An aspartate in a loop, just ahead of a helix carrying a phenylalanine and further acidic side chains, is the landmark of this site. It belongs to a carrier domain-containing protein from a Rhodospirillaceae bacterium, and the binder is an antibody Fv.

Target sequence: MTANTHIQVLIEEYFPHLTANDYPTTFSEIGIDSFDLVEFRVAIQHAAQLNIPDADWIQFDCLQSIISYCATQSIADDKNK

Starting design: VH: QVQLVQSGAEVKKPGSSVKVSCKASGGNFKHSPTSWVRQAPGQGLEWMGWITLSNGKKNYAQKFQGRVIITADESSNTAYMELNSLKSEDTAVYYCAKKLIYSSGGGAFGPDRTEVIWGQGTMVTVSS VL: DIVLTQTPLSLPVSLGDQASISCRSSQSSLDFFRRQYVHWYLQKPGQSPKLLIYKTSNRASGVPDRFSGSGSGTDFTLKISRVEAEDLGVYFCSQVGRGLPPTFGAGTKLELK

This is the structural model for those sequences.
Amino acid sequence: MTANTHIQVLIEEYFPHLTANDYPTTFSEIGIDSFDLVEFRVAIQHAAQLNIPDADWIQFDCLQSIISYCATQSIADDKNK
Amino acid sequence: QVQLVQSGAEVKKPGSSVKVSCKASGGNFKHSPTSWVRQAPGQGLEWMGWITLSNGKKNYAQKFQGRVIITADESSNTAYMELNSLKSEDTAVYYCAKKLIYSSGGGAFGPDRTEVIWGQGTMVTVSS
Amino acid sequence: DIVLTQTPLSLPVSLGDQASISCRSSQSSLDFFRRQYVHWYLQKPGQSPKLLIYKTSNRASGVPDRFSGSGSGTDFTLKISRVEAEDLGVYFCSQVGRGLPPTFGAGTKLELK
């Protein structure tokens, strides 16, 4: 299972009210609060075996930005291994 | 100020149906769930289902599966709850409710404030 | 479905008393990374419920600091340090679990002795 597949499964589990068309919409507009995001961050880091620095995390304003970040990290990790 | 305004009280006979509306005003509500919750007189709260206006995704409580139809009209910011085959035990106040998030900006990083707003309630009385 | 059991169902108090209301969940968590959270609402006669505490311990906007929430696992508590007349009514706990339907406790009526 790729890192993107793991993240999409987590999104469906954590935010079942969304479709992929919602991923570019801001967290507040789609009803995702900071408490939800703290839990989601922990789940993503565990599933993808990533440590996302706070400096990167604070830049995300929608689910699409998290997905894109994790995809970039997964590609970089594959090349280094 | 965000408000949820519901349709007026209804008196119904057993076996009939009721359709309650919930119109949102004062902000953008299309992308987050709107829930329906009922309360029988002197009793607790019972969740019935939710809908997201922008994408039509919905979920029903198992107890109401087959009797409840929740719909939305995105253009009017209105959700609807229809309950069929009414019985006397369906006598209740029916509420819509919605979680709202106020963010000072800054993406995933706090701070934000979470509110839950409720409609004023719609009394539905089922009697012969 | 998660059952929330509130105790007591009726809590008679004098103004100025401390009050404590319990909410116990039939189930704590679905996986390693999830916590059970509850929300607390106050409903006054003839009114819609009003959010007091979000995710166990976070006071909603405009809620006085005499209200506090706590708990973990399956056991959650709402405390009022000094009851005022405006605090009378019925208190509900609720939960929204990922992949589970929302549920509510039966309510605790806070009333004068």

The prefixes H: and L: mark the binder's heavy and light chains, while target residues, such as that aspartate, D33, have none. Numbering is sequential along each chain. Structures are computed, and every statement about binding is a prediction from the modeled interface, not a measurement.

The first candidate changes D to E at position H:112, in CDR-H3, and is about as likely to bind as the start, by the model. Both acids hydrogen-bond to S34. The longer glutamate also rests against D33, but brings like charges together, and H:T114 loses its hydrogen bond to D33. The starting design remains the current lead.

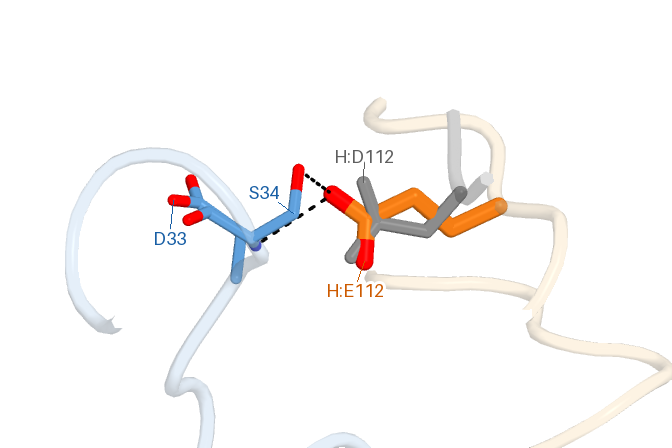
D to E at position H:112 beside D33 and S34, with the old side chain gray, the new one orange and target residues blue. Here and below, any dashes link polar atoms that lie close in one sampled model; some don't hold up in repeat predictions, and the text doesn't count them.

Changing Y to Q at position L:37, in CDR-L1, makes binding more likely in the model. Tyrosine lies against E39 and hydrogen-bonds to it, whereas glutamine hardly reaches it. However, L:K55 gains a salt bridge to E39, suggesting that removing the ring frees this acid for a charged partner. This becomes the current lead.

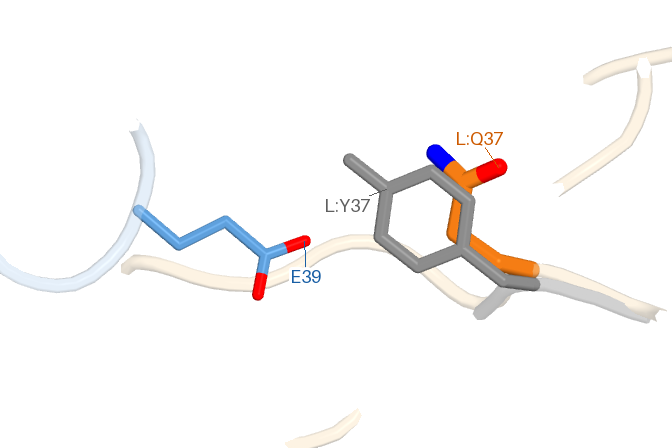
Y to Q at position L:37, with target E39.

With R to F at position L:35, also in CDR-L1, the predicted chance of binding holds level. Neither side chain keeps a lasting contact with the target, which probably explains the indifference. The change is dropped.

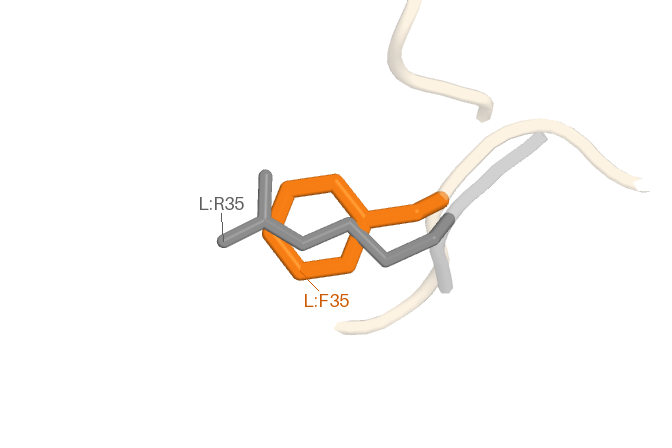
R to F at position L:35, with no target residue near enough to draw.

The next candidate combines P to V at position H:33, F to L at position H:109 and R to P at position L:34, and the model finds it no more or less likely to bind. Each replacement keeps its predecessor's partners: H17 for valine, W57 and I58 for leucine, Y14 and E39 for proline. New hydrogen bonds from H:T52 to the H17 backbone and from L:R98 to Y14 bring no net benefit, and the current lead stands.

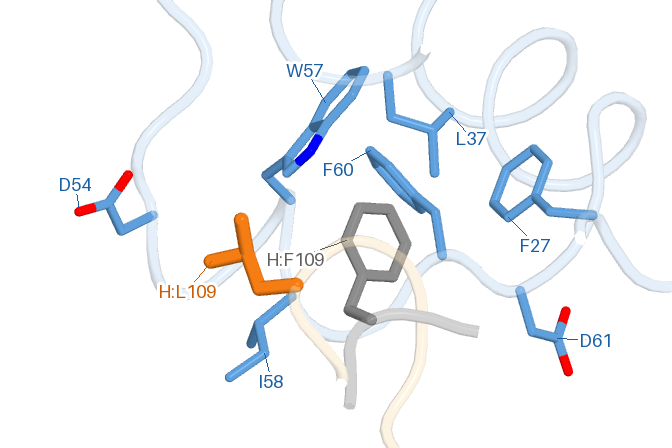
F to L at position H:109, among target residues including W57, I58 and F60.

Pairing H to Y at position H:31 with F to G at position H:109 leaves the modeled likelihood of binding about the same. In CDR-H1, tyrosine adds E29 to the histidine's contacts with T25 and I30. In CDR-H3, glycine gives up W57 and only grazes I58. A gain may offset a loss, or both may matter little. Neither change is kept.

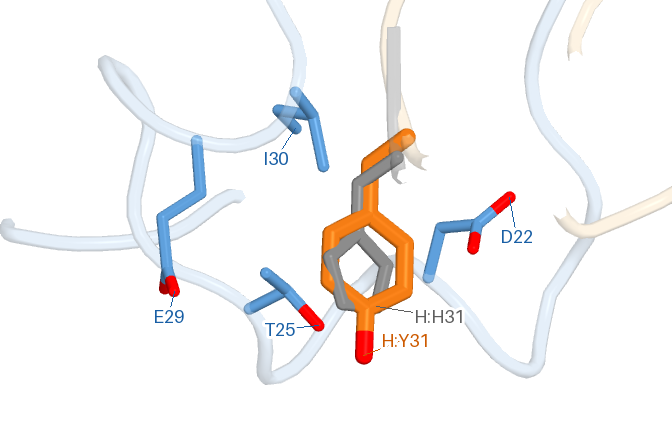
H to Y at position H:31, near D22, T25, E29 and I30.

D to E at position H:112 returns, now alongside L:Q37, and again makes no real difference to predicted binding. The S34 hydrogen bonds survive, and added contact with D33 is plausibly balanced by charge repulsion. Aspartate stays.

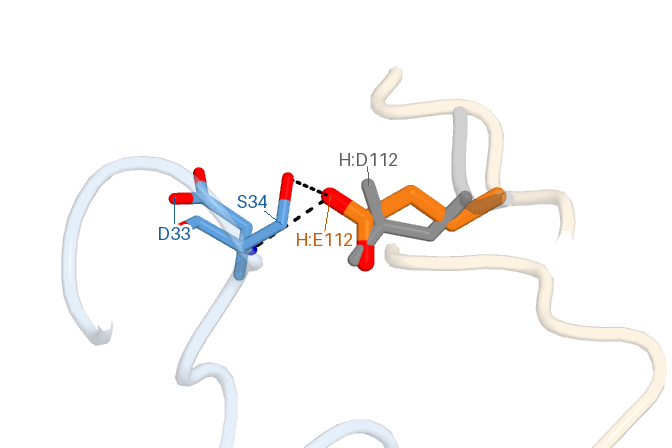
D to E at position H:112, next to D33 and S34.

A candidate with N to H at position H:28, P to S at position H:33 and T to K at position H:114 is far less likely to bind, by the model. In the current lead, the asparagine hydrogen-bonds to E29, the proline sits against H17 and the threonine hydrogen-bonds to D33. The candidate cannot be placed reliably on the target, so no new contacts explain the loss. Lysine might seem suited to an acidic patch, yet it could crowd the lysines already there. That is conjecture, and all three changes are discarded.

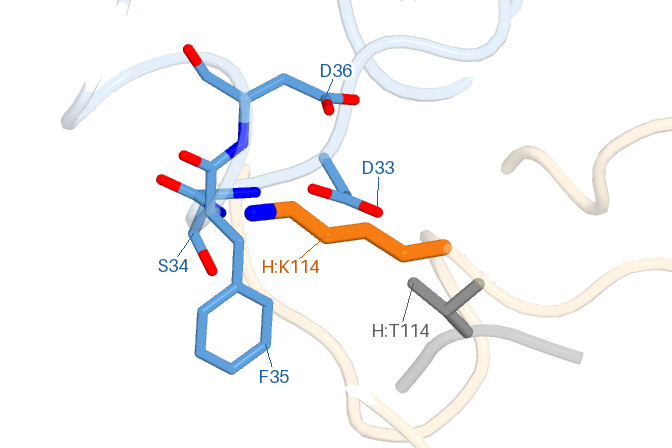
T to K at position H:114, overlaid on the current lead's pose near D33, S34, F35 and D36.

After S to T at position H:32, in CDR-H1, binding is predicted to be about equally likely. Serine only brushes H17, E29, I30 and G31, while threonine, with its extra methyl group, settles against I30. This contact is apparently too little to matter, and serine remains.

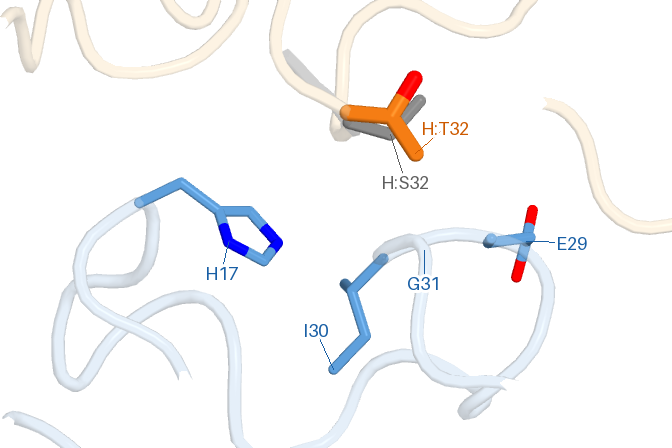
S to T at position H:32, with H17, E29, I30 and G31.

Together, F to L at position H:109, F to S at position L:33 and K to R at position L:55 leave the computed prospects of binding unchanged. Leucine retains W57 and I58, and arginine retains F35 and the salt bridges to D36 and E39. Serine keeps V42 but trades A43 and H46 for a hydrogen bond to Y14, while L:F32 moves against V42 and A43, perhaps compensating. Elsewhere, H:K99 loses its bond to G31 and L:Y54 lets go of D33. The set is not adopted.

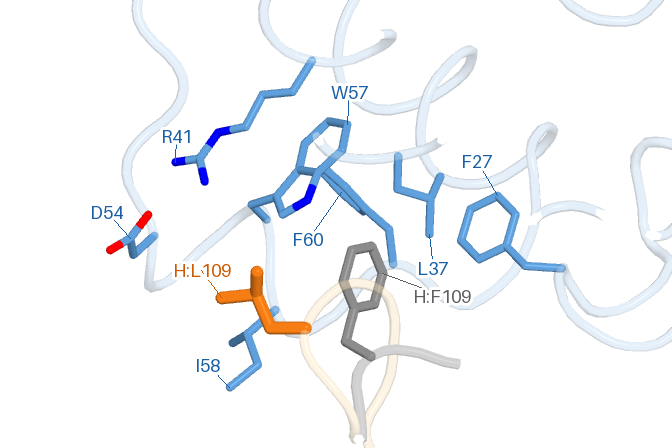
F to L at position H:109, with target neighbors including F27, L37, W57 and I58.

Combining I to V at position H:101, D to E at position H:112 and T to I at position H:114, all in CDR-H3, gives a candidate the model considers more likely to bind. Valine keeps S28, G31 and D33 but loses I32, and glutamate behaves as before. Isoleucine exchanges the threonine's hydrogen bond for packing against D33 and F35. Since glutamate alone is neutral, covering the F35 ring with a nonpolar side chain is an attractive explanation, though no candidate isolates it. All three changes enter the current lead.

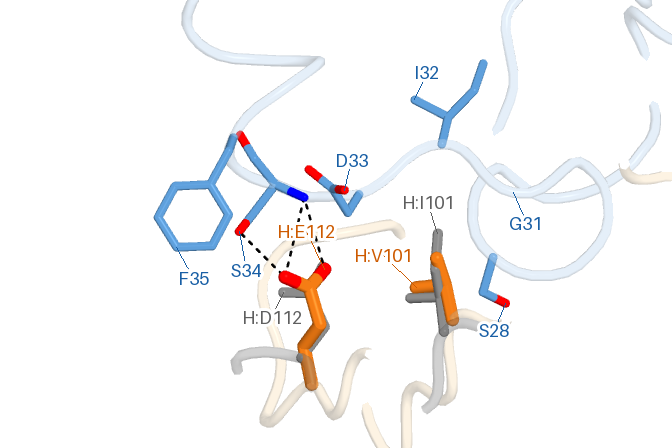
I to V at position H:101 and D to E at position H:112, with S28 and G31 through F35.

W to L at position H:50, in CDR-H2, neither raises nor lowers the predicted likelihood of binding. Tryptophan covers P16 and H17, whereas leucine scarcely meets H17. Neighbors may make up the difference, as L:L100 reaches P16 and H:T52 hydrogen-bonds to the H17 backbone. Tryptophan is retained.

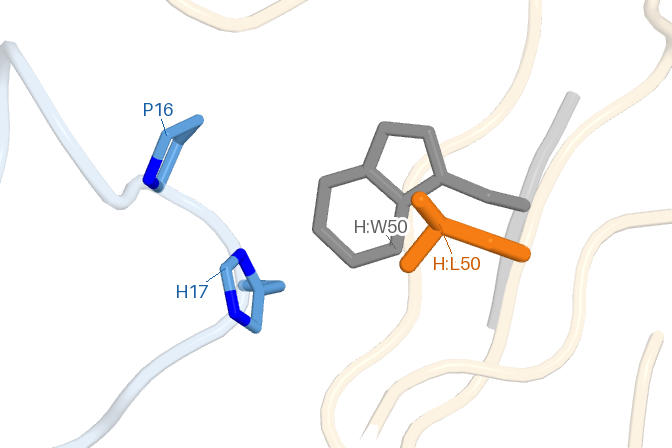
W to L at position H:50, beside P16 and H17.

With K to Y at position H:99, D to N at position L:31 and N to D at position L:58, modeled binding becomes much less likely. The CDR-H3 lysine forms salt bridges with D33 and D36 and hydrogen-bonds to the G31 backbone, while tyrosine offers only a hydrogen bond to D33. L:D58 loses the asparagine's contact with F35, H:I114 comes away from D33 and F35, and L:Y54 loses its bond to D33.

L:N31 does replace a repulsion from E13 with a hydrogen bond, and L:K55 gains a salt bridge to D33, but these do not rescue the candidate. Removing a positive charge and adding a negative one near the acidic patch is a likely cause, although the effects cannot be separated. The current lead stays.

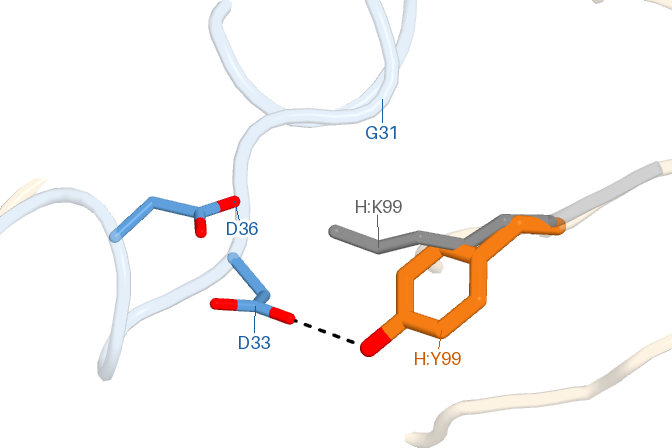
K to Y at position H:99, with G31, D33 and D36.

Changing K to R at position H:57, in CDR-H2, leaves binding about as likely as before, by the model. Both residues hydrogen-bond to the backbone of P16 and L18. Arginine shifts some packing from P16 to T19 and adds a salt bridge to E12, which may be too exposed to water to help. It is not carried forward.

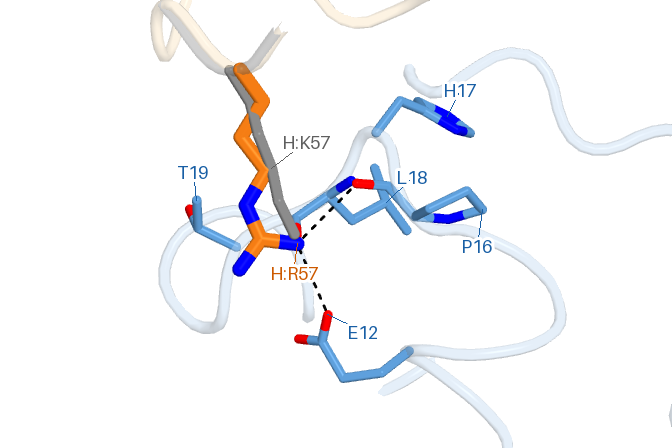
K to R at position H:57, near E12 and P16 through T19.

For A to I at position H:108, in CDR-H3, the predicted chance of binding is steady. Alanine touches F27 and L37, and isoleucine extends this to W57. The contacts do not explain why the extra nonpolar surface earns nothing. Alanine stays.

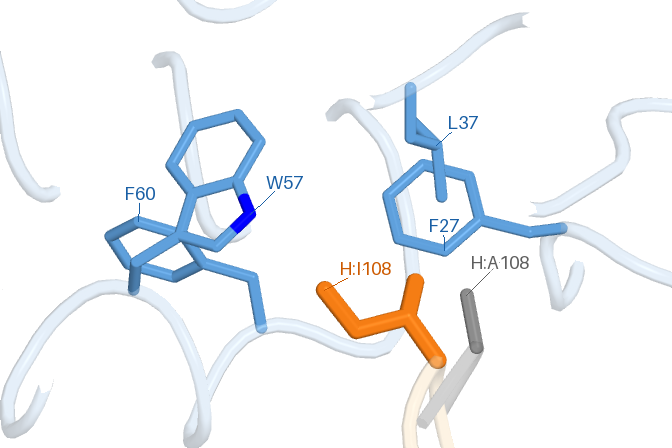
A to I at position H:108, among F27, L37, W57 and F60.

S to V at position H:32 together with T to V at position H:52 raises the modeled likelihood of binding. Both original hydroxyl-bearing residues merely skim the target, whereas H:V32 fits against I30 and H:V52, in CDR-H2, against H17. H:W50 loses P16, and L:D31 no longer sits close to the like-charged E13. Better nonpolar packing is a reasonable inference, but threonine at H:32 also reaches I30 without benefit, so that contact alone may not suffice. The pair joins the current lead.

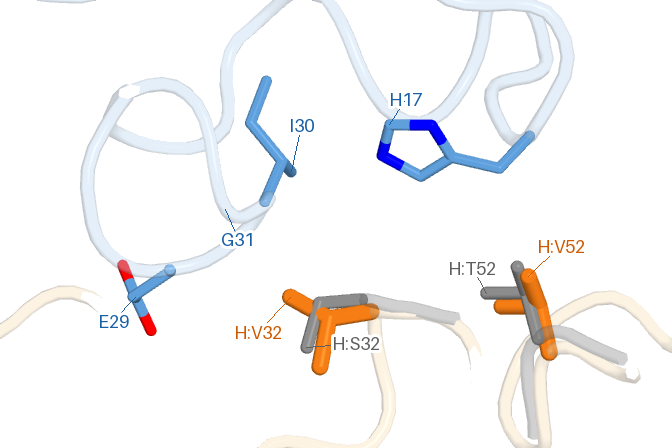
S to V at position H:32 and T to V at position H:52, with H17, E29, I30 and G31.

A candidate carrying V to P at position H:101, R to T at position L:34 and N to Q at position L:58 is less likely to bind, according to the model. Threonine still meets E39 and now hydrogen-bonds to Y14, and glutamine keeps F35. Proline loses G31 and D33 and hardly reaches S28. Although H:Y102 picks up D33, H:V32 leaves I30 and the backbone hydrogen bond between H:A108 and F60 disappears. Proline's rigid ring may be distorting CDR-H3, but it is not tested alone. These changes are rejected.

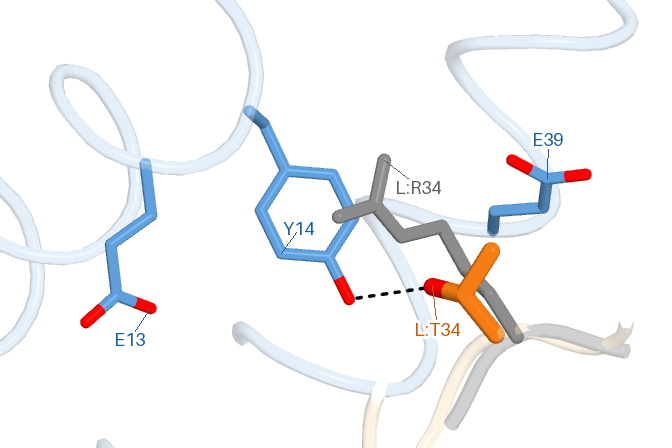
R to T at position L:34, with E13, Y14 and E39.

The best design overall therefore carries L:Q37, H:V32, H:V52, H:V101, H:E112 and H:I114, and by the model it is far more likely to bind than the start.

Final design: VH: QVQLVQSGAEVKKPGSSVKVSCKASGGNFKHVPTSWVRQAPGQGLEWMGWIVLSNGKKNYAQKFQGRVIITADESSNTAYMELNSLKSEDTAVYYCAKKLVYSSGGGAFGPERIEVIWGQGTMVTVSS VL: DIVLTQTPLSLPVSLGDQASISCRSSQSSLDFFRRQQVHWYLQKPGQSPKLLIYKTSNRASGVPDRFSGSGSGTDFTLKISRVEAEDLGVYFCSQVGRGLPPTFGAGTKLELK

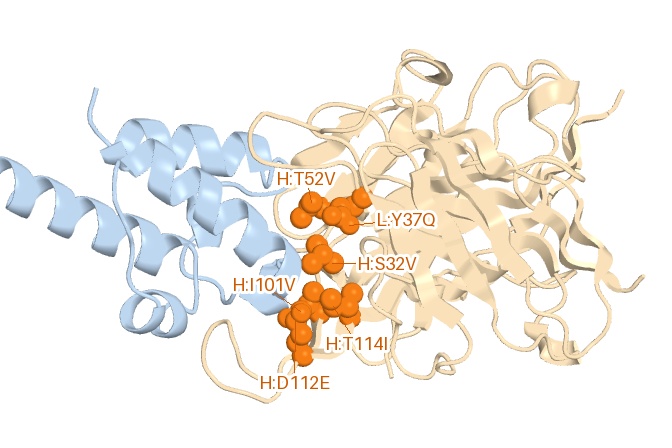
The final complex, with the target pale blue, the binder pale orange and side chains that differ from the start as orange spheres.

Against this target, the predictions favor positive charge facing D33, D36 and E39, supplied by lysine at H:99 and lysine or arginine at L:55, with glutamine preferred to tyrosine at L:37. Around these they favor branched nonpolar side chains, with the caveat that they arrive in groups: isoleucine at H:114 against F35, and valines at H:101, H:32 and H:52 against the target's loops. Either acid at H:112 serves S34, and either lysine or arginine at H:57 serves the backbone around H17. Large aromatics at H:50 and H:109 appear replaceable, and extra bulk at H:108 adds nothing.

The combinations with poorer predictions advise against removing the H:99 charge, adding an acid at L:58, or placing lysine at H:114 or proline at H:101, though none of these is shown to be harmful on its own.